# Nanobody substitutions against a DUF1797 family protein

The target is a DUF1797 family protein from Lactobacillales.

Target sequence: MVDSKLKEIINRLAKTTEAEETNRTRRFARDGEDVCAVTYDPTTGSFTFEDLKRNESYEFDNIDLAAIEVFDIL

Starting nanobody, numbered sequentially along the chain: QVQLVESGGGSVQAGGSLRLSCAASGYTGSILGMAWFRQAPGKGDERVAVIGGLSGWTNYADSVKGRFTISQDNAKNTVYLQMNSLKPEDTALYYCASRSIFRRGLGYDNWGQGTQVTVSS

Predicted complex (target, then binder):
């Protein structure tokens, strides 16, 4: 881990990959407003990053890449 | 220039085990992720395992879950694929791929030439 904020983001996303998890989406806020969301799909093993302000989405097959995207927007 | 060299392939009877290695050289920056792919005769490529270079997070194709394990050593210059309980359908050319620059999407920027795994019944 390179810093505590990125580690926290990775830890939150890792929770979505657990077998028992019922909510596989995590939202991240900046100044009290959600700016992005990340959803894990266990059937594909991929994370979908959604930029909520621009209505754009990106897919990643690796938790580190999804976490970096979250870190960069916050 | 990044180079990936696979080793550890060979022939084994069904039920056996093999350990593949992927040695990486020529890196001037961080490795963001490594994956193992395989291509069986007459079939398309399949991503069998992924490991995150920062977190060590792993994920597997359904066809190999519980049988294959991806790992990396502390220096992160080598990734391994431990393949247990091998089946004839695991016969394929196995190759590794790495990502050293951030790009949105699912692409890899470096690829190895592969190592052949043959599982006989």
């Amino acid at each position: 881990m390179v810093d505590s904020k990125l580690k926290e983001i990775i830890n939150r996303l890792a929770k979505t990959t657990e077998a028992e998890e019922t909510n596989r989406t995590r939202r991240f806020a900046r100044d009290g407003e959600d700016v992005c969301a990340v959803t894990y799909d266990p059937t594909t093993g991929s994370f979908t990053f959604e930029d909520l302000k621009r209505n754009e989405s990106y897919e990643f097959d690796n938790i580190d890449l999804a976490a970096i995207e979250v870190f960069d927007i916050l | 220039q990044v180079q990936l060299v696979e080793s550890g392939g060979g022939s084994v009877q069904a039920g056996g085990s093999l350990r593949l290695s992927c040695a990486a050289s020529g890196y001037t920056g961080s490795i963001l992720g490594m994956a193992w792919f395989r291509q069986a005769p007459g079939k398309g490529d399949e991503r069998v395992a992924v490991i995150g270079g920062l977190s060590g997070w792993t994920n597997y194709a359904d066809s190999v879950k519980g049988r294959f394990t991806i790992s990396q050593d502390n220096a992160k210059n080598t990734v391994y694929l431990q393949m247990n309980s091998l089946k004839p359908e695991d016969t394929a050319l196995y190759y590794c791929a790495s990502r050293s620059i951030f790009r949105r999407g699912l692409g890899y920027d470096n690829w190895g030439q592969g190592t052949q795994v043959t599982v006989s019944s």

All structures and binding effects here are model predictions, and experiments might show something different.

## CDR3 along the target's strand

Trial 1 makes p.Gly105Met in CDR3, where the glycine forms a backbone-to-backbone hydrogen bond with target Glu59. The predicted outcome is a loss of binding relative to the starting design, which remains the incumbent. The variant has no reliable placement, perhaps because this close backbone pairing leaves little room for a long side chain.

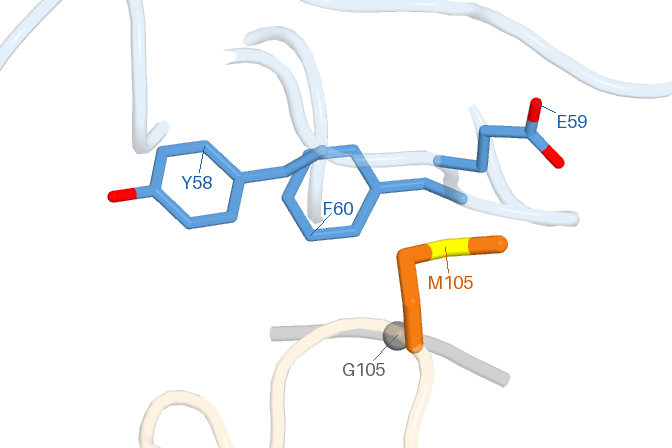
p.Gly105Met beside target Tyr58, Glu59 and Phe60, with the old side chain gray, the new one orange and target residues blue. In every panel, a dashed line is a polar contact in that particular model; some don't hold up in repeat predictions, and the text doesn't count them.

## CDR2 and CDR3 around target residues 60 to 65

Trial 2 makes p.Ile51Leu + p.Gly52Ser in CDR2. Both original residues graze target Asn62, and the glycine also brushes Asp64. When the pair is introduced into the incumbent, predicted binding declines sharply. No dependable pose emerges, and such faint original contacts do not reveal why.

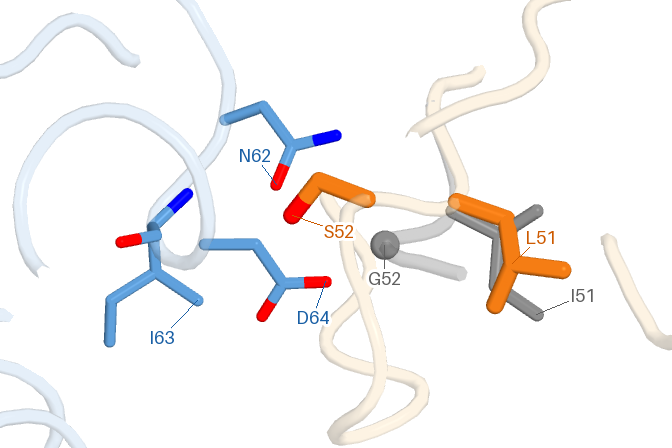
p.Ile51Leu + p.Gly52Ser laid onto the earlier pose, near target Asn62, Ile63 and Asp64.

Trial 3 makes p.Gly52Leu, again replacing the glycine that skims target Asn62 and Asp64. With the incumbent as the baseline, it greatly lowers predicted affinity. The complex is uncertain; a branched hydrocarbon is probably too bulky for this narrow, polar spot.

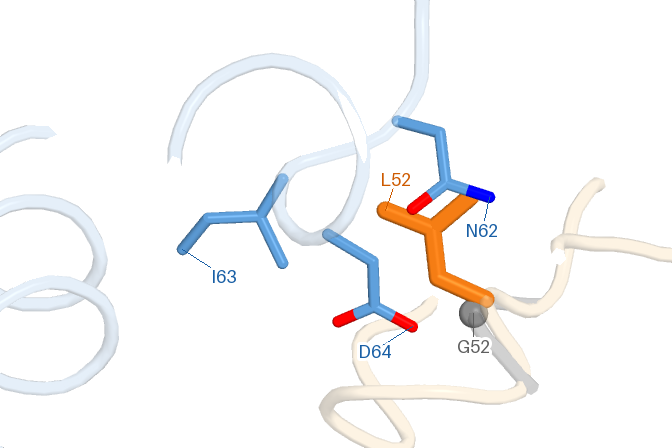
p.Gly52Leu laid onto the earlier pose, near target Asn62, Ile63 and Asp64.

Trial 4 makes p.Gly52Ser + p.Arg103Val, changing the same glycine and a CDR3 arginine that only grazes target Phe60. With both in place, predicted binding is stronger, and this design becomes the incumbent. Ser52 hydrogen-bonds to target Asn62 and the Ile63 backbone and rests against Asp64, while Val103 makes no lasting contact. A small hydroxyl plausibly suits this gap, but neither substitution is tested alone. Trial 2 also contains Ser52, so either Leu51 is harmful there or Val103 matters here.

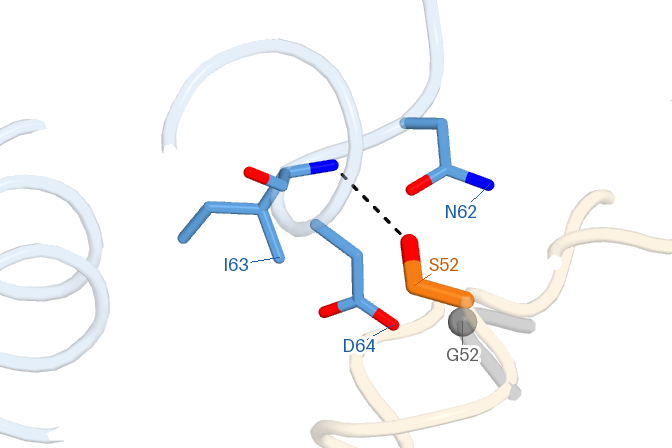
p.Gly52Ser among target Asn62, Ile63 and Asp64.

Trial 5 makes p.Arg99Lys in CDR3, where the arginine forms a salt bridge with target Asp61 and leans on Leu65. The predicted outcome is a gain in binding, and Lys99 is carried forward. Lysine keeps both interactions, while binder Arg104 gains contact with target Phe60 and binder Gly105 regains its backbone bond to Glu59. The slimmer cation may let the loop settle along the target's strand.

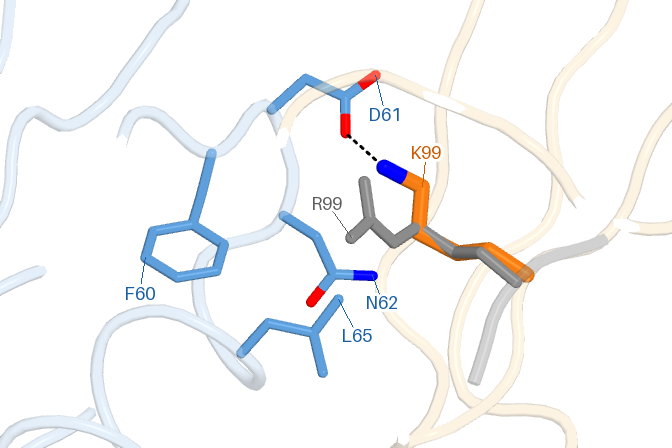
p.Arg99Lys near target Phe60, Asp61, Asn62 and Leu65.

## The target's helix and the neighboring strand

Trial 6 makes p.Leu32His + p.Ser55Tyr. In CDR1, Leu32 lies against target Asp64 and Leu65 and bonds to Asn62 through its backbone; in CDR2, Ser55 hydrogen-bonds to Asp64 through both backbone and hydroxyl. When these enter the incumbent, predicted binding falls steeply. The model cannot place the variant reliably. Either ring could crowd the start of the target's helix.

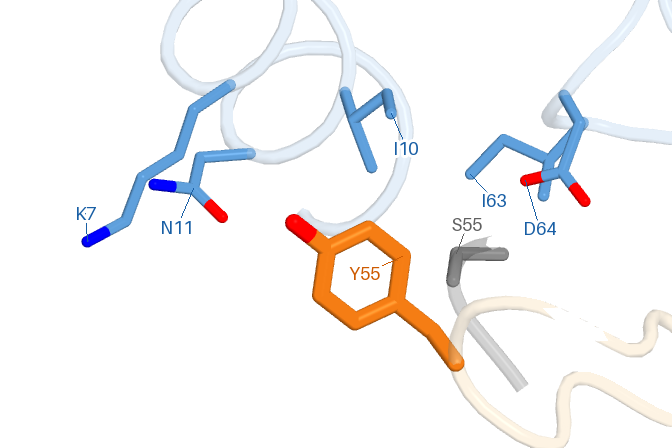
p.Ser55Tyr near target Lys7, Ile10, Asn11, Ile63 and Asp64.

Trial 7 makes p.Ser52Gly + p.Arg104Tyr. Ser52 bonds to target Asn62 and Ile63, while CDR3's Arg104 hydrogen-bonds to Tyr58, lies across Tyr58 and Phe60, and forms a salt bridge with Glu69. Against the incumbent baseline, the pair greatly lowers expected affinity. No clear pose remains. Since the starting design accommodates Gly52, suspicion falls on the lost arginine charge, though that is not isolated.

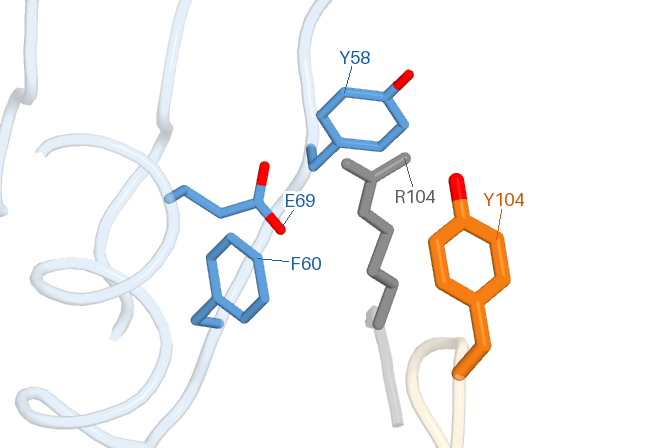
p.Arg104Tyr laid onto the earlier pose, beside target Tyr58, Phe60 and Glu69.

Trial 8 makes p.Leu32Lys, replacing the side chain that meets target Asp64 and Leu65. With lysine in place, modelled binding is much weaker than for the incumbent. Its placement is uncertain. Despite the nearby acid, a long, charged side chain probably fits poorly against the target's hydrophobic Leu65.

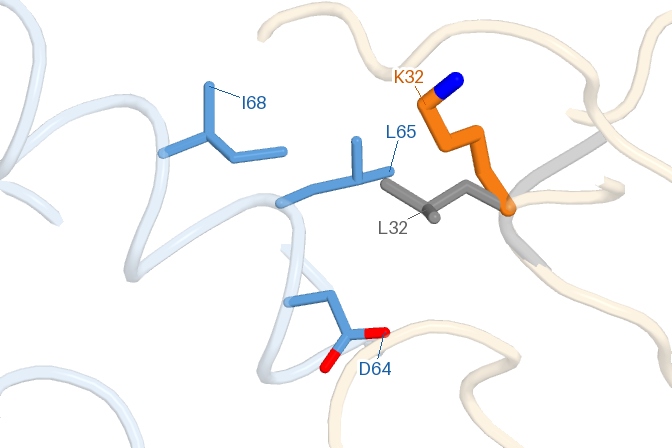
p.Leu32Lys laid onto the earlier pose, near target Asp64, Leu65 and Ile68.

Trial 9 makes p.Leu106Pro in CDR3, where leucine covers target Glu59, Phe60 and Asp61. The predicted outcome is a large loss of binding. Proline only skims Glu59 and Phe60. Binder Lys99 loses its salt bridge, Ser52 its bond to target Ile63, and Leu32 its contact with Asp64. Binder Leu32 now reaches target Ile68 and Arg104 pairs with Asp72, suggesting that the short, rigid proline shifts the whole interface.

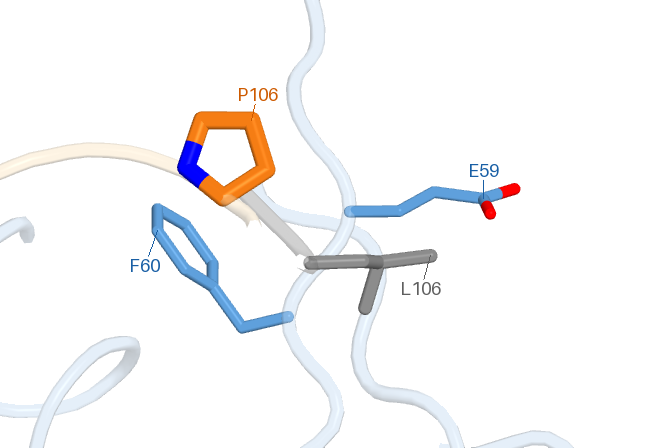
p.Leu106Pro by target Glu59 and Phe60, with the old binder laid onto the new pose.

Trial 10 makes p.Gly33Tyr + p.Ser55Leu. CDR1's Gly33 just brushes target Asn62, and Ser55 bonds twice to Asp64. When both are introduced, computed binding drops far below the incumbent's. The model finds no convincing complex. Leucine removes a hydroxyl suited to the target's carboxylate and tyrosine adds considerable bulk, so either could be responsible.

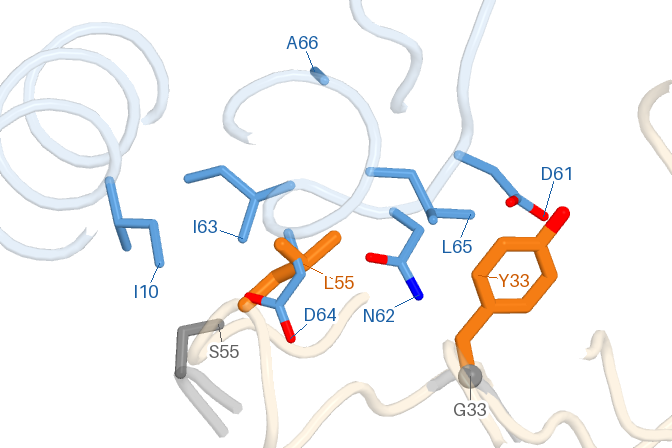
p.Gly33Tyr + p.Ser55Leu laid onto the earlier pose, near target Ile10 and Asp61 through Ala66.

Trial 11 makes p.Gly53Ala + p.Arg104Ser. The backbone of CDR2's Gly53 bonds to target Asp64, and Arg104 engages Tyr58, Phe60 and Glu69. Relative to the incumbent, the pair sharply lowers predicted affinity. The pose is again unresolved. Serine lacks arginine's reach and charge, although alanine could also strain the CDR2 turn.

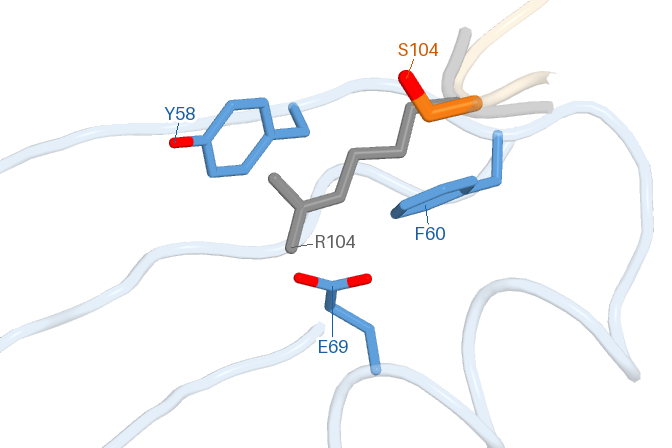
p.Arg104Ser near target Tyr58, Phe60 and Glu69.

Trial 12 makes p.Leu32Ala, at the leucine that touches target Asp64 and Leu65 and bonds to Asn62. With alanine in place, predicted binding is stronger, and this becomes the incumbent. Ala32 keeps the backbone bond and the Leu65 contact but gives up Asp64. Binder framework residue Arg47 gains a hydrogen bond to the target's Thr44 backbone, while binder Ile101 leaves target Ile68. A methyl group may supply enough nonpolar contact without crowding the acid.

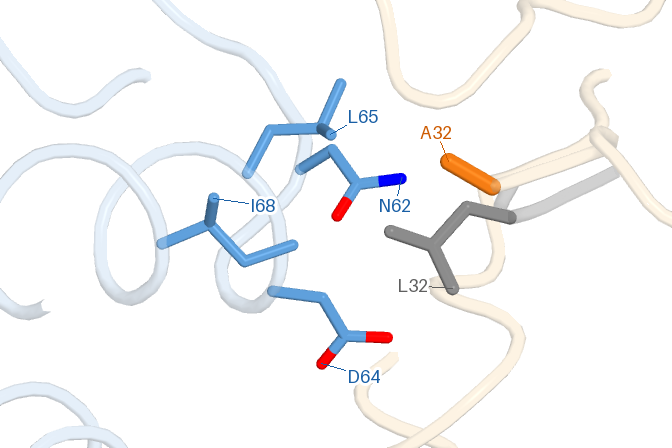
p.Leu32Ala near target Asn62, Asp64, Leu65 and Ile68.

## Around the target's Asp61–Asn62 loop

Trial 13 makes p.Ser52Leu, replacing the serine that bonds to target Asn62 and Ile63 and abuts Asp64. The predicted outcome is a major loss of binding against the incumbent. No trustworthy pose results. As in trial 3, leucine seems too large, and it has no hydroxyl to offer.

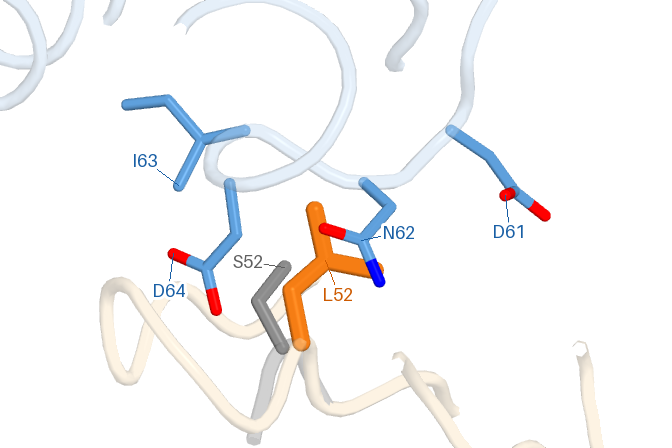
p.Ser52Leu laid onto the earlier pose, near target Asp61 through Asp64.

Trial 14 makes p.Leu106Tyr, at the leucine spanning target Glu59, Phe60 and Asp61. When it enters the incumbent, modelled binding declines markedly. Tyrosine keeps only the Asp61 contact, and binder Leu54 parts from target Val2. Like proline, the flat ring apparently cannot follow this surface as leucine does.

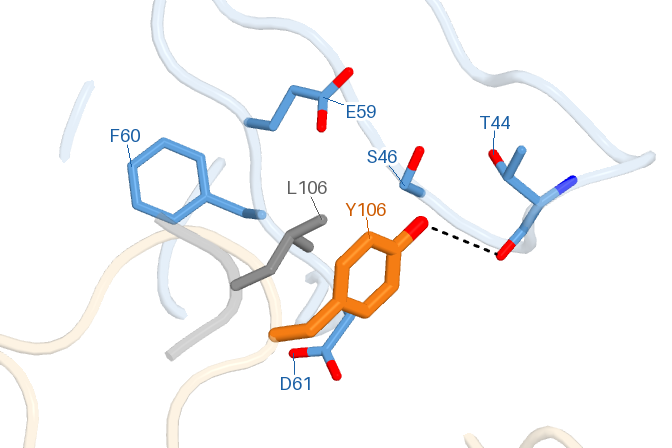
p.Leu106Tyr near target Thr44, Ser46, Glu59, Phe60 and Asp61.

Trial 15 makes p.Ala32Leu + p.Lys99Asn. Both existing residues touch target Leu65; Ala32 also bonds to Asn62, and Lys99 pairs with Asp61. With the incumbent as the baseline, the pair greatly lowers predicted affinity. Leu32 recovers its Asp64 contact, while Asn99 trades both lysine interactions for a hydrogen bond to target Asn62. The backbone bond to target Glu59 moves from binder Gly105 to Leu106, and binder Leu54 and Tyr108 lose their packing with target Val2 and Asp61, respectively. Trial 12 implies that leucine costs something, and the missing salt bridge probably adds to that.

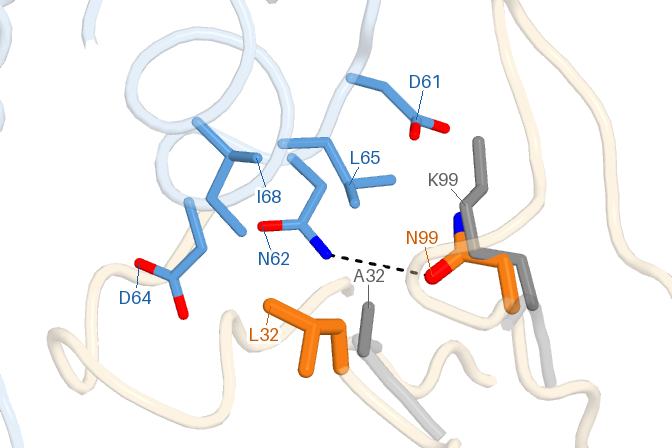
p.Ala32Leu + p.Lys99Asn near target Asp61, Asn62, Asp64, Leu65 and Ile68.

Trial 16 makes p.Ser52Glu, at the serine nestled among target Asn62, Ile63 and Asp64. With glutamate in place, predicted binding is far weaker than for the incumbent. The variant cannot be placed with confidence. Glutamate is probably too long, and its charge would be expected to repel target Asp64.

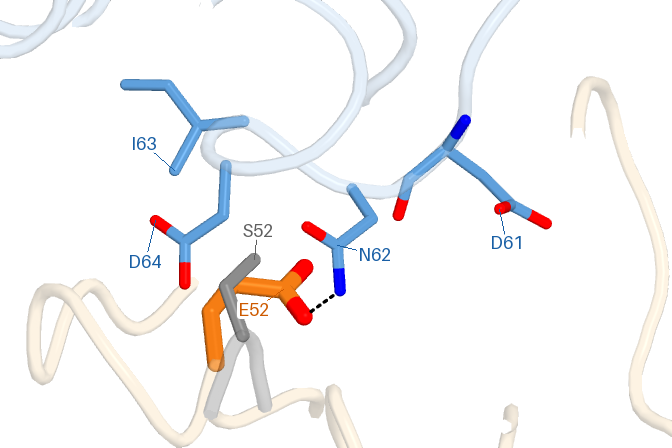
p.Ser52Glu laid onto the earlier pose, near target Asp61 through Asp64.

## The resulting design

The best design overall comes from trial 12 and carries p.Leu32Ala + p.Gly52Ser + p.Arg99Lys + p.Arg103Val. It is predicted to bind far better than the starting nanobody, with a confidently modelled interface.

Final sequence: QVQLVESGGGSVQAGGSLRLSCAASGYTGSIAGMAWFRQAPGKGDERVAVISGLSGWTNYADSVKGRFTISQDNAKNTVYLQMNSLKPEDTALYYCASKSIFVRGLGYDNWGQGTQVTVSS

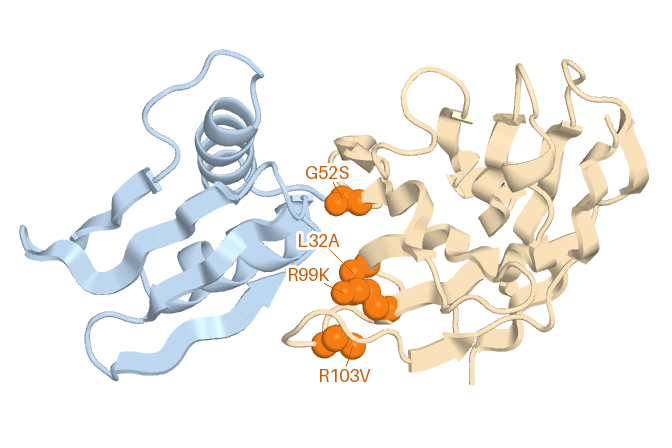
The whole final complex, with the target pale blue, the binder pale orange and side chains that differ from the start as orange spheres.

## What this target wants from a binder

The predictions favor small residues around target Asn62 to Leu65. Binder Ala32 does better than leucine, and Ser52, Gly53, Leu54 and Ser55 wrap this stretch in hydrogen bonds, most of them to target Asp64. Lysine at binder position 32 and leucine or glutamate at 52 fare badly. Bulk at 33 and 55 and alanine at 53 are also suspect, though tested only in pairs.

At the target's other acids, the predictions favor positive charge: binder Arg47 and Lys99 at Asp61, and Arg104 at Glu69, where it also covers Tyr58 and Phe60. Lysine outperforms arginine at 99, and every design lacking a cation at 99 or 104 does much worse, always alongside a second substitution.

Along the target's strand, the predictions favor binder Gly105 for backbone pairing and an aliphatic Leu106 for surface contact. Avoid methionine at the first and proline or tyrosine at the second. Binder Trp57, against target Thr17, Tyr40, Phe47 and Ile63, and binder Tyr108, bonded to target Asp61, complete the modelled interface, but neither is varied in these trials.